Reshaping a minibinder against a flavodoxin domain-containing protein

A phenylalanine in a loop of the target lies against the binder's second helix, surrounded by its side chains. The target is a flavodoxin domain-containing protein from an Oscillospiraceae bacterium, and the binder is a 69-residue minibinder. All structures and binding effects described here are computed, and none has been measured.

Target sequence: MKIKMRVLTATNKGKLLSIADMIAAEKSNYKADIIPPAYPCETERLVVIIATAAAKYSTATEIFCKNMNKSQAQNVAFIIDGDKEKAQQLIDWVKSAGANVCENVLYINGGLPFKFMKKVSDAEKAQVNEWLESVLKAMA

Starting binder: MNLYEFIEEVLGYVEDFEQLEMLYDNVDEVAREFLRRQGYSEEALEDEELLERVKAYLRRRIRERMAAQ

The two are predicted to dock like this:
Amino acid sequence: MKIKMRVLTATNKGKLLSIADMIAAEKSNYKADIIPPAYPCETERLVVIIATAAAKYSTATEIFCKNMNKSQAQNVAFIIDGDKEKAQQLIDWVKSAGANVCENVLYINGGLPFKFMKKVSDAEKAQVNEWLESVLKAMA
Amino acid sequence: MNLYEFIEEVLGYVEDFEQLEMLYDNVDEVAREFLRRQGYSEEALEDEELLERVKAYLRRRIRERMAAQ
């Protein structure tokens, strides 16, 4: 069953882009998009942000996260490729903006940093699906 | 990061032989990624001689890993 949600990416890794497409195809009426998205978020029940953790993030990613308030999204959930400490900056930006950040963050190995590396294992698909169901159940 | 270290890092993420095949088949993109990390502009990547030298090295390393599987 589809809900009012968006899946947005800050990564060039093909596996993570494939995961974004999978979630969007199953649960959203919108295709997955990059940050900044072509269309603004408008009172989404959920925004899933899929990102490769970095020491520095682009200005577009920083601004987007700092503006993710409740008028844009009720809930924000993260799928993170990489270091928890580097990811914390993204999470903190969204928390400071006012959206409810789901505490259940999925950490997944994004693999090779090439868009052409799109394969997602059955185990990883199951991990993503289990995580997503948990996120959806936790939402009010 | 030098070319040796770059390809060692890339190969360290490889999970199966299919990914090695994909790296080999897309070695142009792998070489361009290395050069971008070195600071080359998209215009500088038109240097065919440099690009082909990088690609030749990468092909050799990927084939060596393929042979080790």

That phenylalanine is F116, part of a hydrophobic stretch of the target with L112, P113, F114 and M117. From the binder's first helix, V10 meets target L112 and F114, while Y13 meets target G111 and L112. Binder D16, in the following loop, forms a salt bridge with target K119. The second helix covers target F114, F116 and M117 using Q19, M22, L23, N26, E29, V30 and E33. Each variant is made from the parent, meaning the best design so far.

The mutant with R to W at position 37 should bind the target less avidly than the parent. Binder R37, on the second helix, only grazes target P113. Tryptophan offers more hydrophobic surface, but the variant has no reliable modelled pose, so contacts cannot explain the loss.

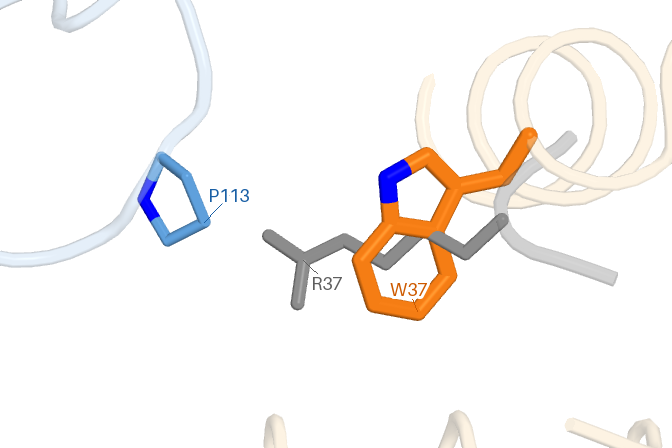
R to W at position 37 near target P113, with the old side chain gray, the new one orange and the target blue. These views use one predicted model apiece and draw its polar contacts as dashes; only those that persist from model to model count as bonds in the text.

With Y to R at position 13, predicted affinity increases. The tyrosine rests against target G111 and L112. Arginine keeps the L112 contact and donates a hydrogen bond to the G111 backbone, though it also brings positive charge close to target K13. A flexible chain with a polar tip may suit this edge of the loop well enough to offset the repulsion. This variant becomes the parent.

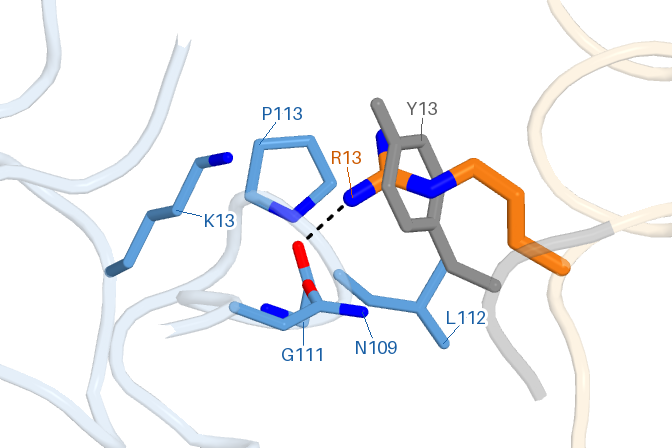
Y to R at position 13, with target K13, G111 and L112.

Swapping N to H at position 26 likely makes a tighter binder. Both side chains lie against target F116, but histidine may fit its ring better while remaining compact and polar. Binder E18 also gains a salt bridge with target K119, which could contribute. H26 is carried forward with R13.

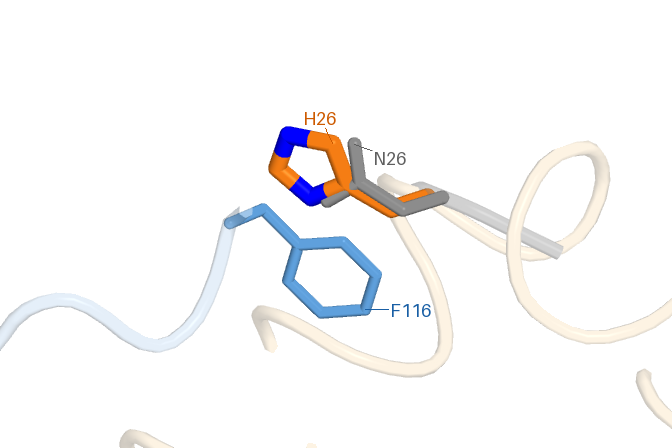
N to H at position 26, beside target F116.

For H to Y at position 26, the model expects binding to fall sharply. Tyrosine still meets target F116, but binder L23 loses that ring, and binder R13 loses its backbone hydrogen bond. The larger side chain may shift the loop, at a cost that new contacts with target N109, P113 and F114 do not repay.

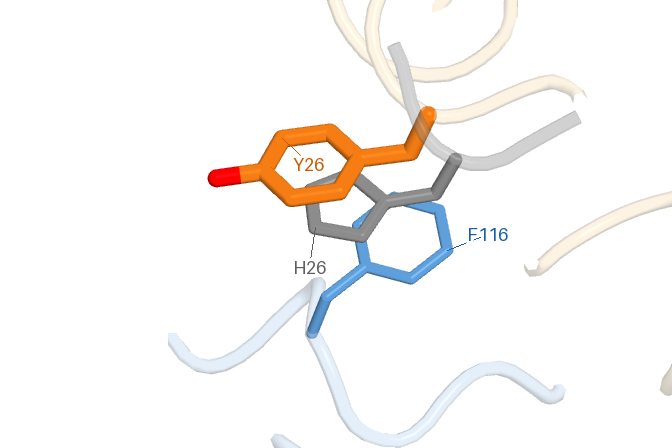
H to Y at position 26, beside target F116.

Following F to L at position 6 and E to K at position 18, the binder is predicted to bind about as strongly as before. Binder F6 only brushes target F114, E18 pairs with target K119, and neither replacement holds a steady contact. The hydrogen bond from binder R13 goes too, while binder F34 and R37 settle against target F114 and P113, respectively. Added packing may balance the lost polar contacts. The parent is unchanged.

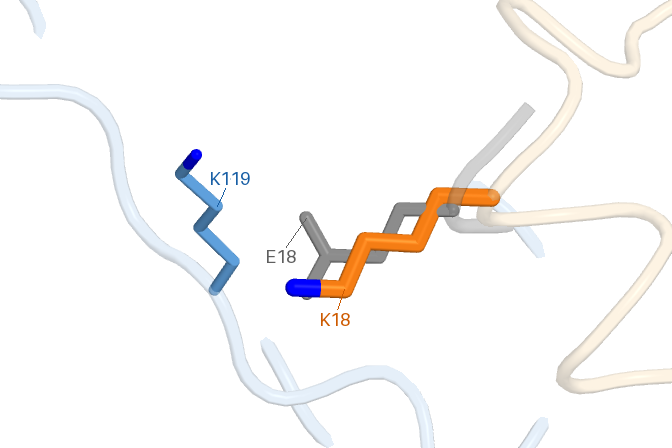
E to K at position 18, with target K119.

The variant with F to Y at position 6 and E to F at position 29 is expected to perform worse than the parent. Binder Y6 grazes target P113 instead of F114, and F29 takes over glutamate's contact with target F116. Despite gains elsewhere, binder L23 loses F116, suggesting that the new rings disturb existing packing. This variant alone cannot separate their effects.

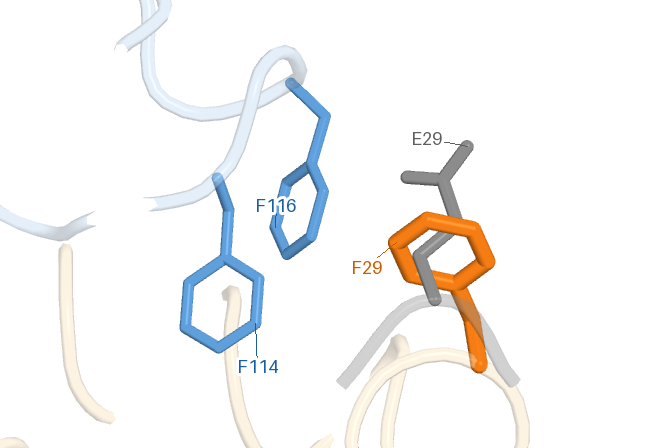
E to F at position 29, with target F114 and F116.

The mutant with R to Q at position 13 and L to K at position 23 should bind far less avidly than the parent. No dependable pose emerges. In the parent, R13 bonds to the target backbone and L23 sits among target F114, F116 and M117. Burying lysine's charge among those nonpolar groups is a plausible cause, though the glutamine may also contribute.

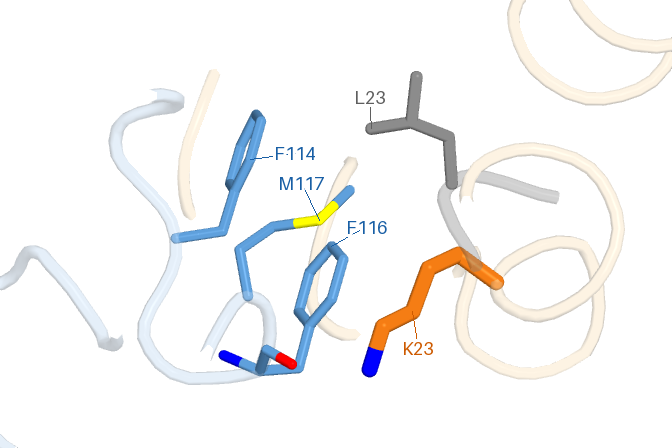
L to K at position 23, laid onto the parent's pose, with target F114, F116 and M117.

With E to Y at position 18 and R to Y at position 37, computed affinity decreases. Binder Y18 gives up the salt bridge to target K119 and finds no stable partner. Binder Y37 and V10 both gain packing against target P113, and binder F34 reaches target F114. The lost bridge is an incomplete explanation, since the variant with lysine at 18 loses it too and holds level.

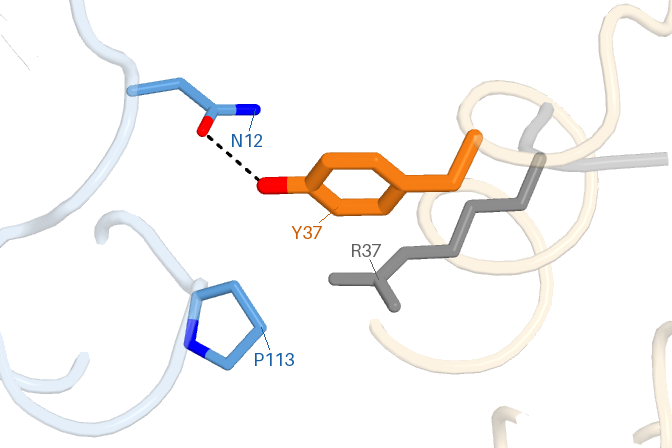
R to Y at position 37, with target N12 and P113.

Swapping H to F at position 26 likely makes a much looser binder. The new ring still touches target F116, and binder F34 gains target F114, but binder L23 again loses F116. Because phenylalanine and tyrosine behave alike, the tyrosine hydroxyl is probably not the problem. Ring size or the loss of histidine's nitrogens fits both results.

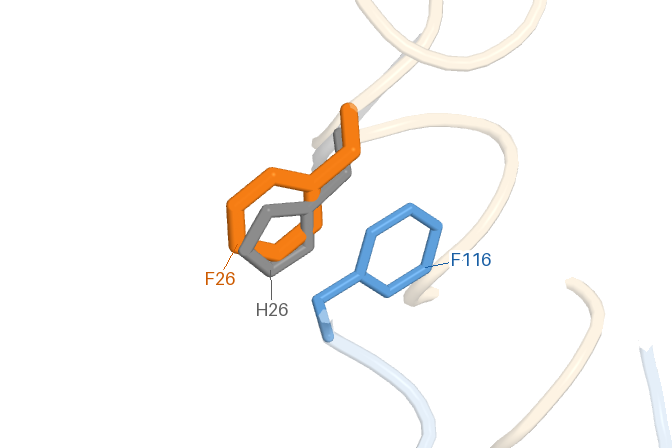
H to F at position 26, beside target F116.

For E to Y at position 33, the model expects binding to hold. Glutamate lies against target F114, and tyrosine extends that contact to P113, while binder R13 loses its hydrogen bond to target G111. The gain and loss may cancel, and the swap is not kept.

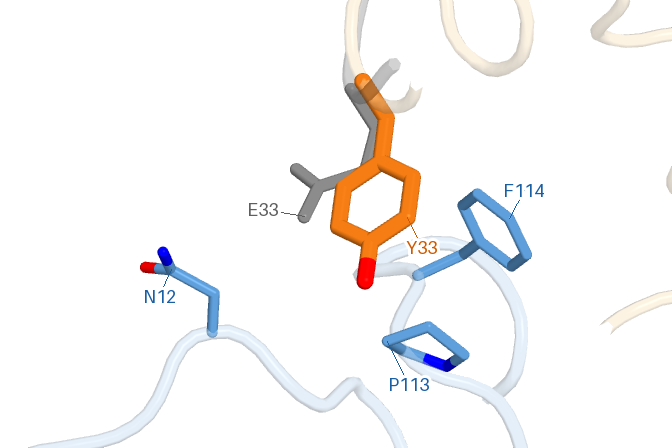
E to Y at position 33, with target N12, P113 and F114.

Following M to F at position 22, the binder is predicted to bind far more weakly. Binder M22 fits against target F116 and M117, whereas the variant cannot be placed with confidence. Methionine can bend around its neighbours, and a rigid ring may be unable to fill the same space.

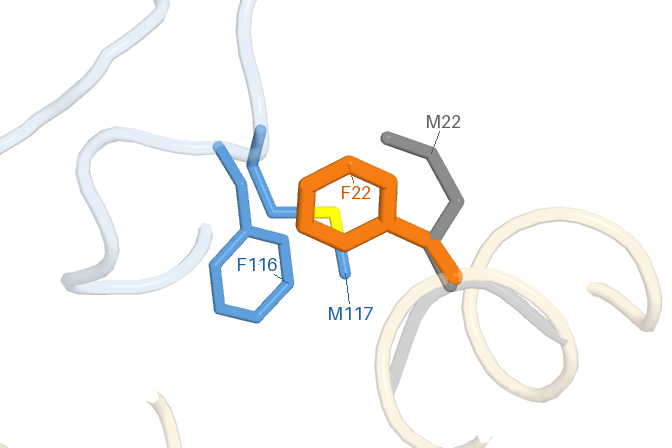
M to F at position 22, laid onto the parent's pose, with target F116 and M117.

The variant with E to F at position 29 alone is expected to perform far worse than the parent. Binder F29 keeps the contact with target F116, but L23 loses it and R13 loses its hydrogen bond, despite new contacts at target P113 and F114. Every variant placing phenylalanine or tyrosine at 26 or 29 has separated binder L23 from target F116, which suggests crowding around that ring.

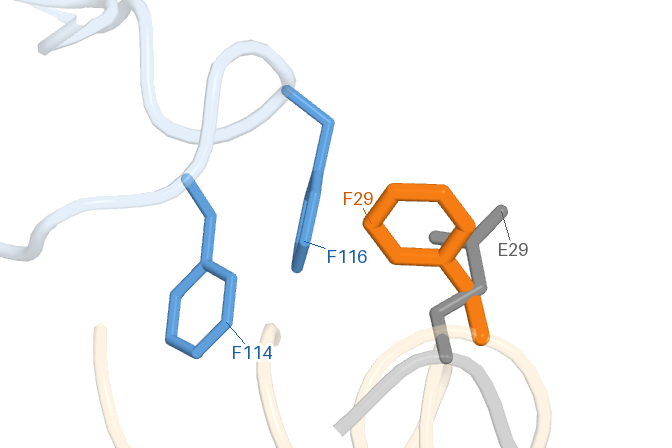
E to F at position 29, with the parent laid onto the new pose beside target F114 and F116.

The mutant with E to Q at position 29 and R to K at position 37 should bind less avidly than the parent. Glutamine still meets target F116, and lysine only skims target N12 and P113. Binder F34 gains target F114, while R13 loses its hydrogen bond. Both shifts also occur in a variant that holds level, so the contacts leave this decline unexplained.

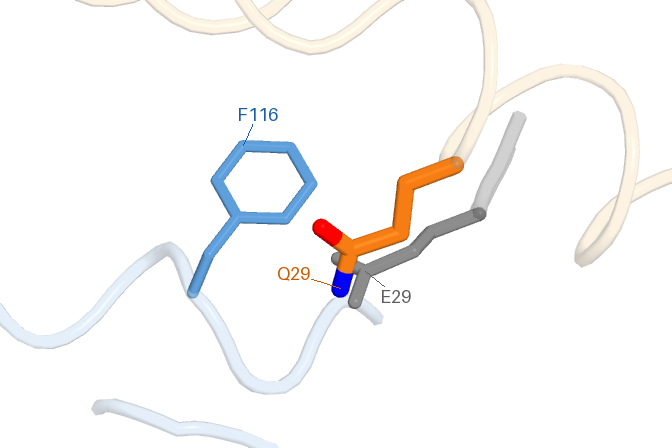
E to Q at position 29, beside target F116.

With F to E at position 6 and H to Q at position 26, predicted affinity drops steeply. Binder E6 makes no lasting contact, and Q26 stays against target F116. Other changes look helpful, including a hydrogen bond from binder E15 to target N109 and the separation of binder R13 from target K13. Losing histidine's ring may matter, as may placing a charge at a formerly hydrophobic position, but neither effect is isolated.

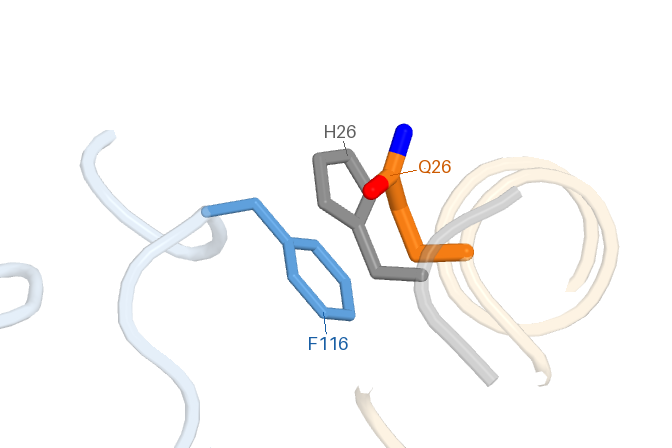
H to Q at position 26, beside target F116.

Swapping Q to D at position 19 and E to D at position 33 likely makes a much looser binder. The aspartates keep the respective contacts with target M117 and F114, and more contacts appear elsewhere, so lost partners are not the explanation. Aspartate's short chain may hold its charge too close to these nonpolar groups.

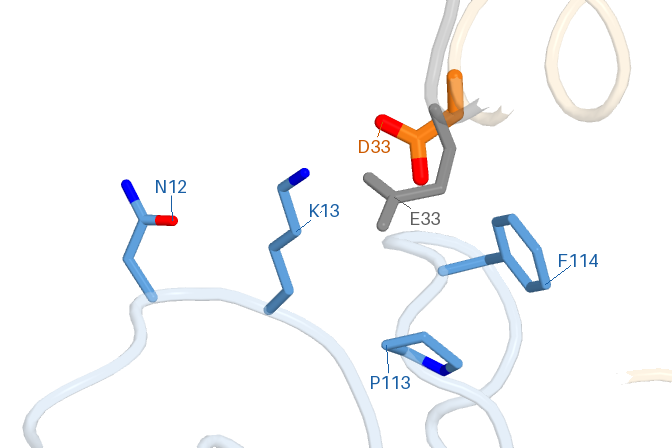
E to D at position 33, with target N12, K13, P113 and F114.

For F to M at position 6 and E to V at position 33, the model expects binding to rise. Binder M6 has no steady target contact, while valine replaces a charged neighbour of target F114 with a nonpolar one. Binder V10 gains target P113 and F34 gains target F114, although R13 loses its hydrogen bond. Valine looks well matched, but methionine could help indirectly, so the credit belongs to the pair. Both swaps are kept.

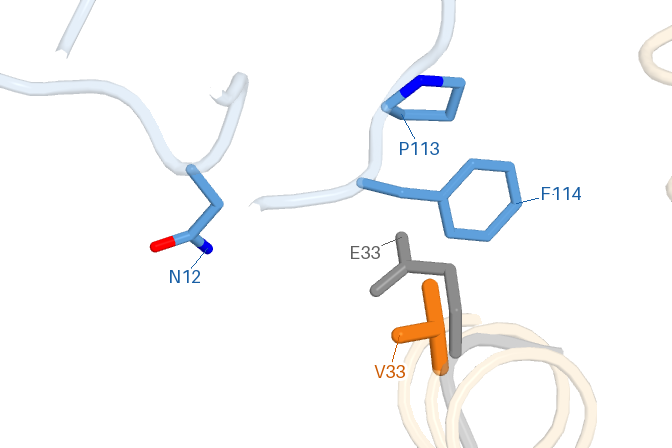
E to V at position 33, with target N12, P113 and F114.

This variant is the best design overall, carrying M6, R13, H26 and V33. Its interface is modelled with confidence, and it is predicted to bind far better than the starting design.

Final binder: MNLYEMIEEVLGRVEDFEQLEMLYDHVDEVARVFLRRQGYSEEALEDEELLERVKAYLRRRIRERMAAQ

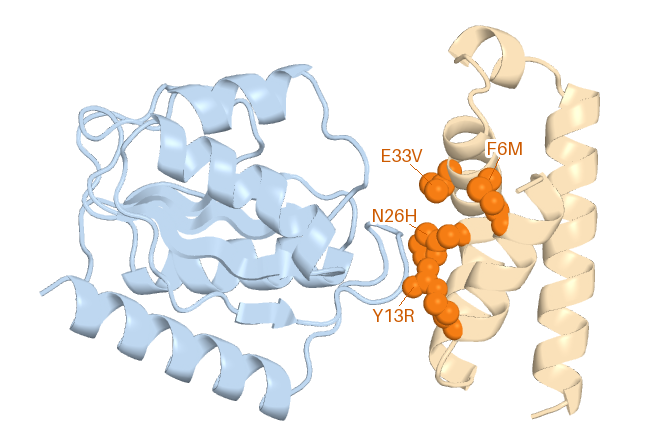
The final complex, with the target pale blue, the binder pale orange and the side chains that differ from the start as orange spheres.

The predictions favor a binder that fits closely around target F114, F116 and M117. The second helix carries this interface, with flexible M22, aliphatic L23 and V30, and aromatic F34, flanked by the longer polar chains of Q19 and E29. Histidine is the best residue tried at 26, and valine at 33 is favored together with methionine at 6. At the edges, binder V10 covers target P113 and F114, arginine outdoes tyrosine at 13 beside target L112, and E18 pairs with target K119, though that bridge appears dispensable.

The predictions disfavor phenylalanine at 22, 26 or 29, tyrosine at 26 and tryptophan at 37. With less certainty, because the swaps come in pairs, they also argue against lysine at 23 and aspartate at 19 or 33. Extra peripheral contacts often accompany weaker predicted binding, so preserving the fit around target F116 comes first.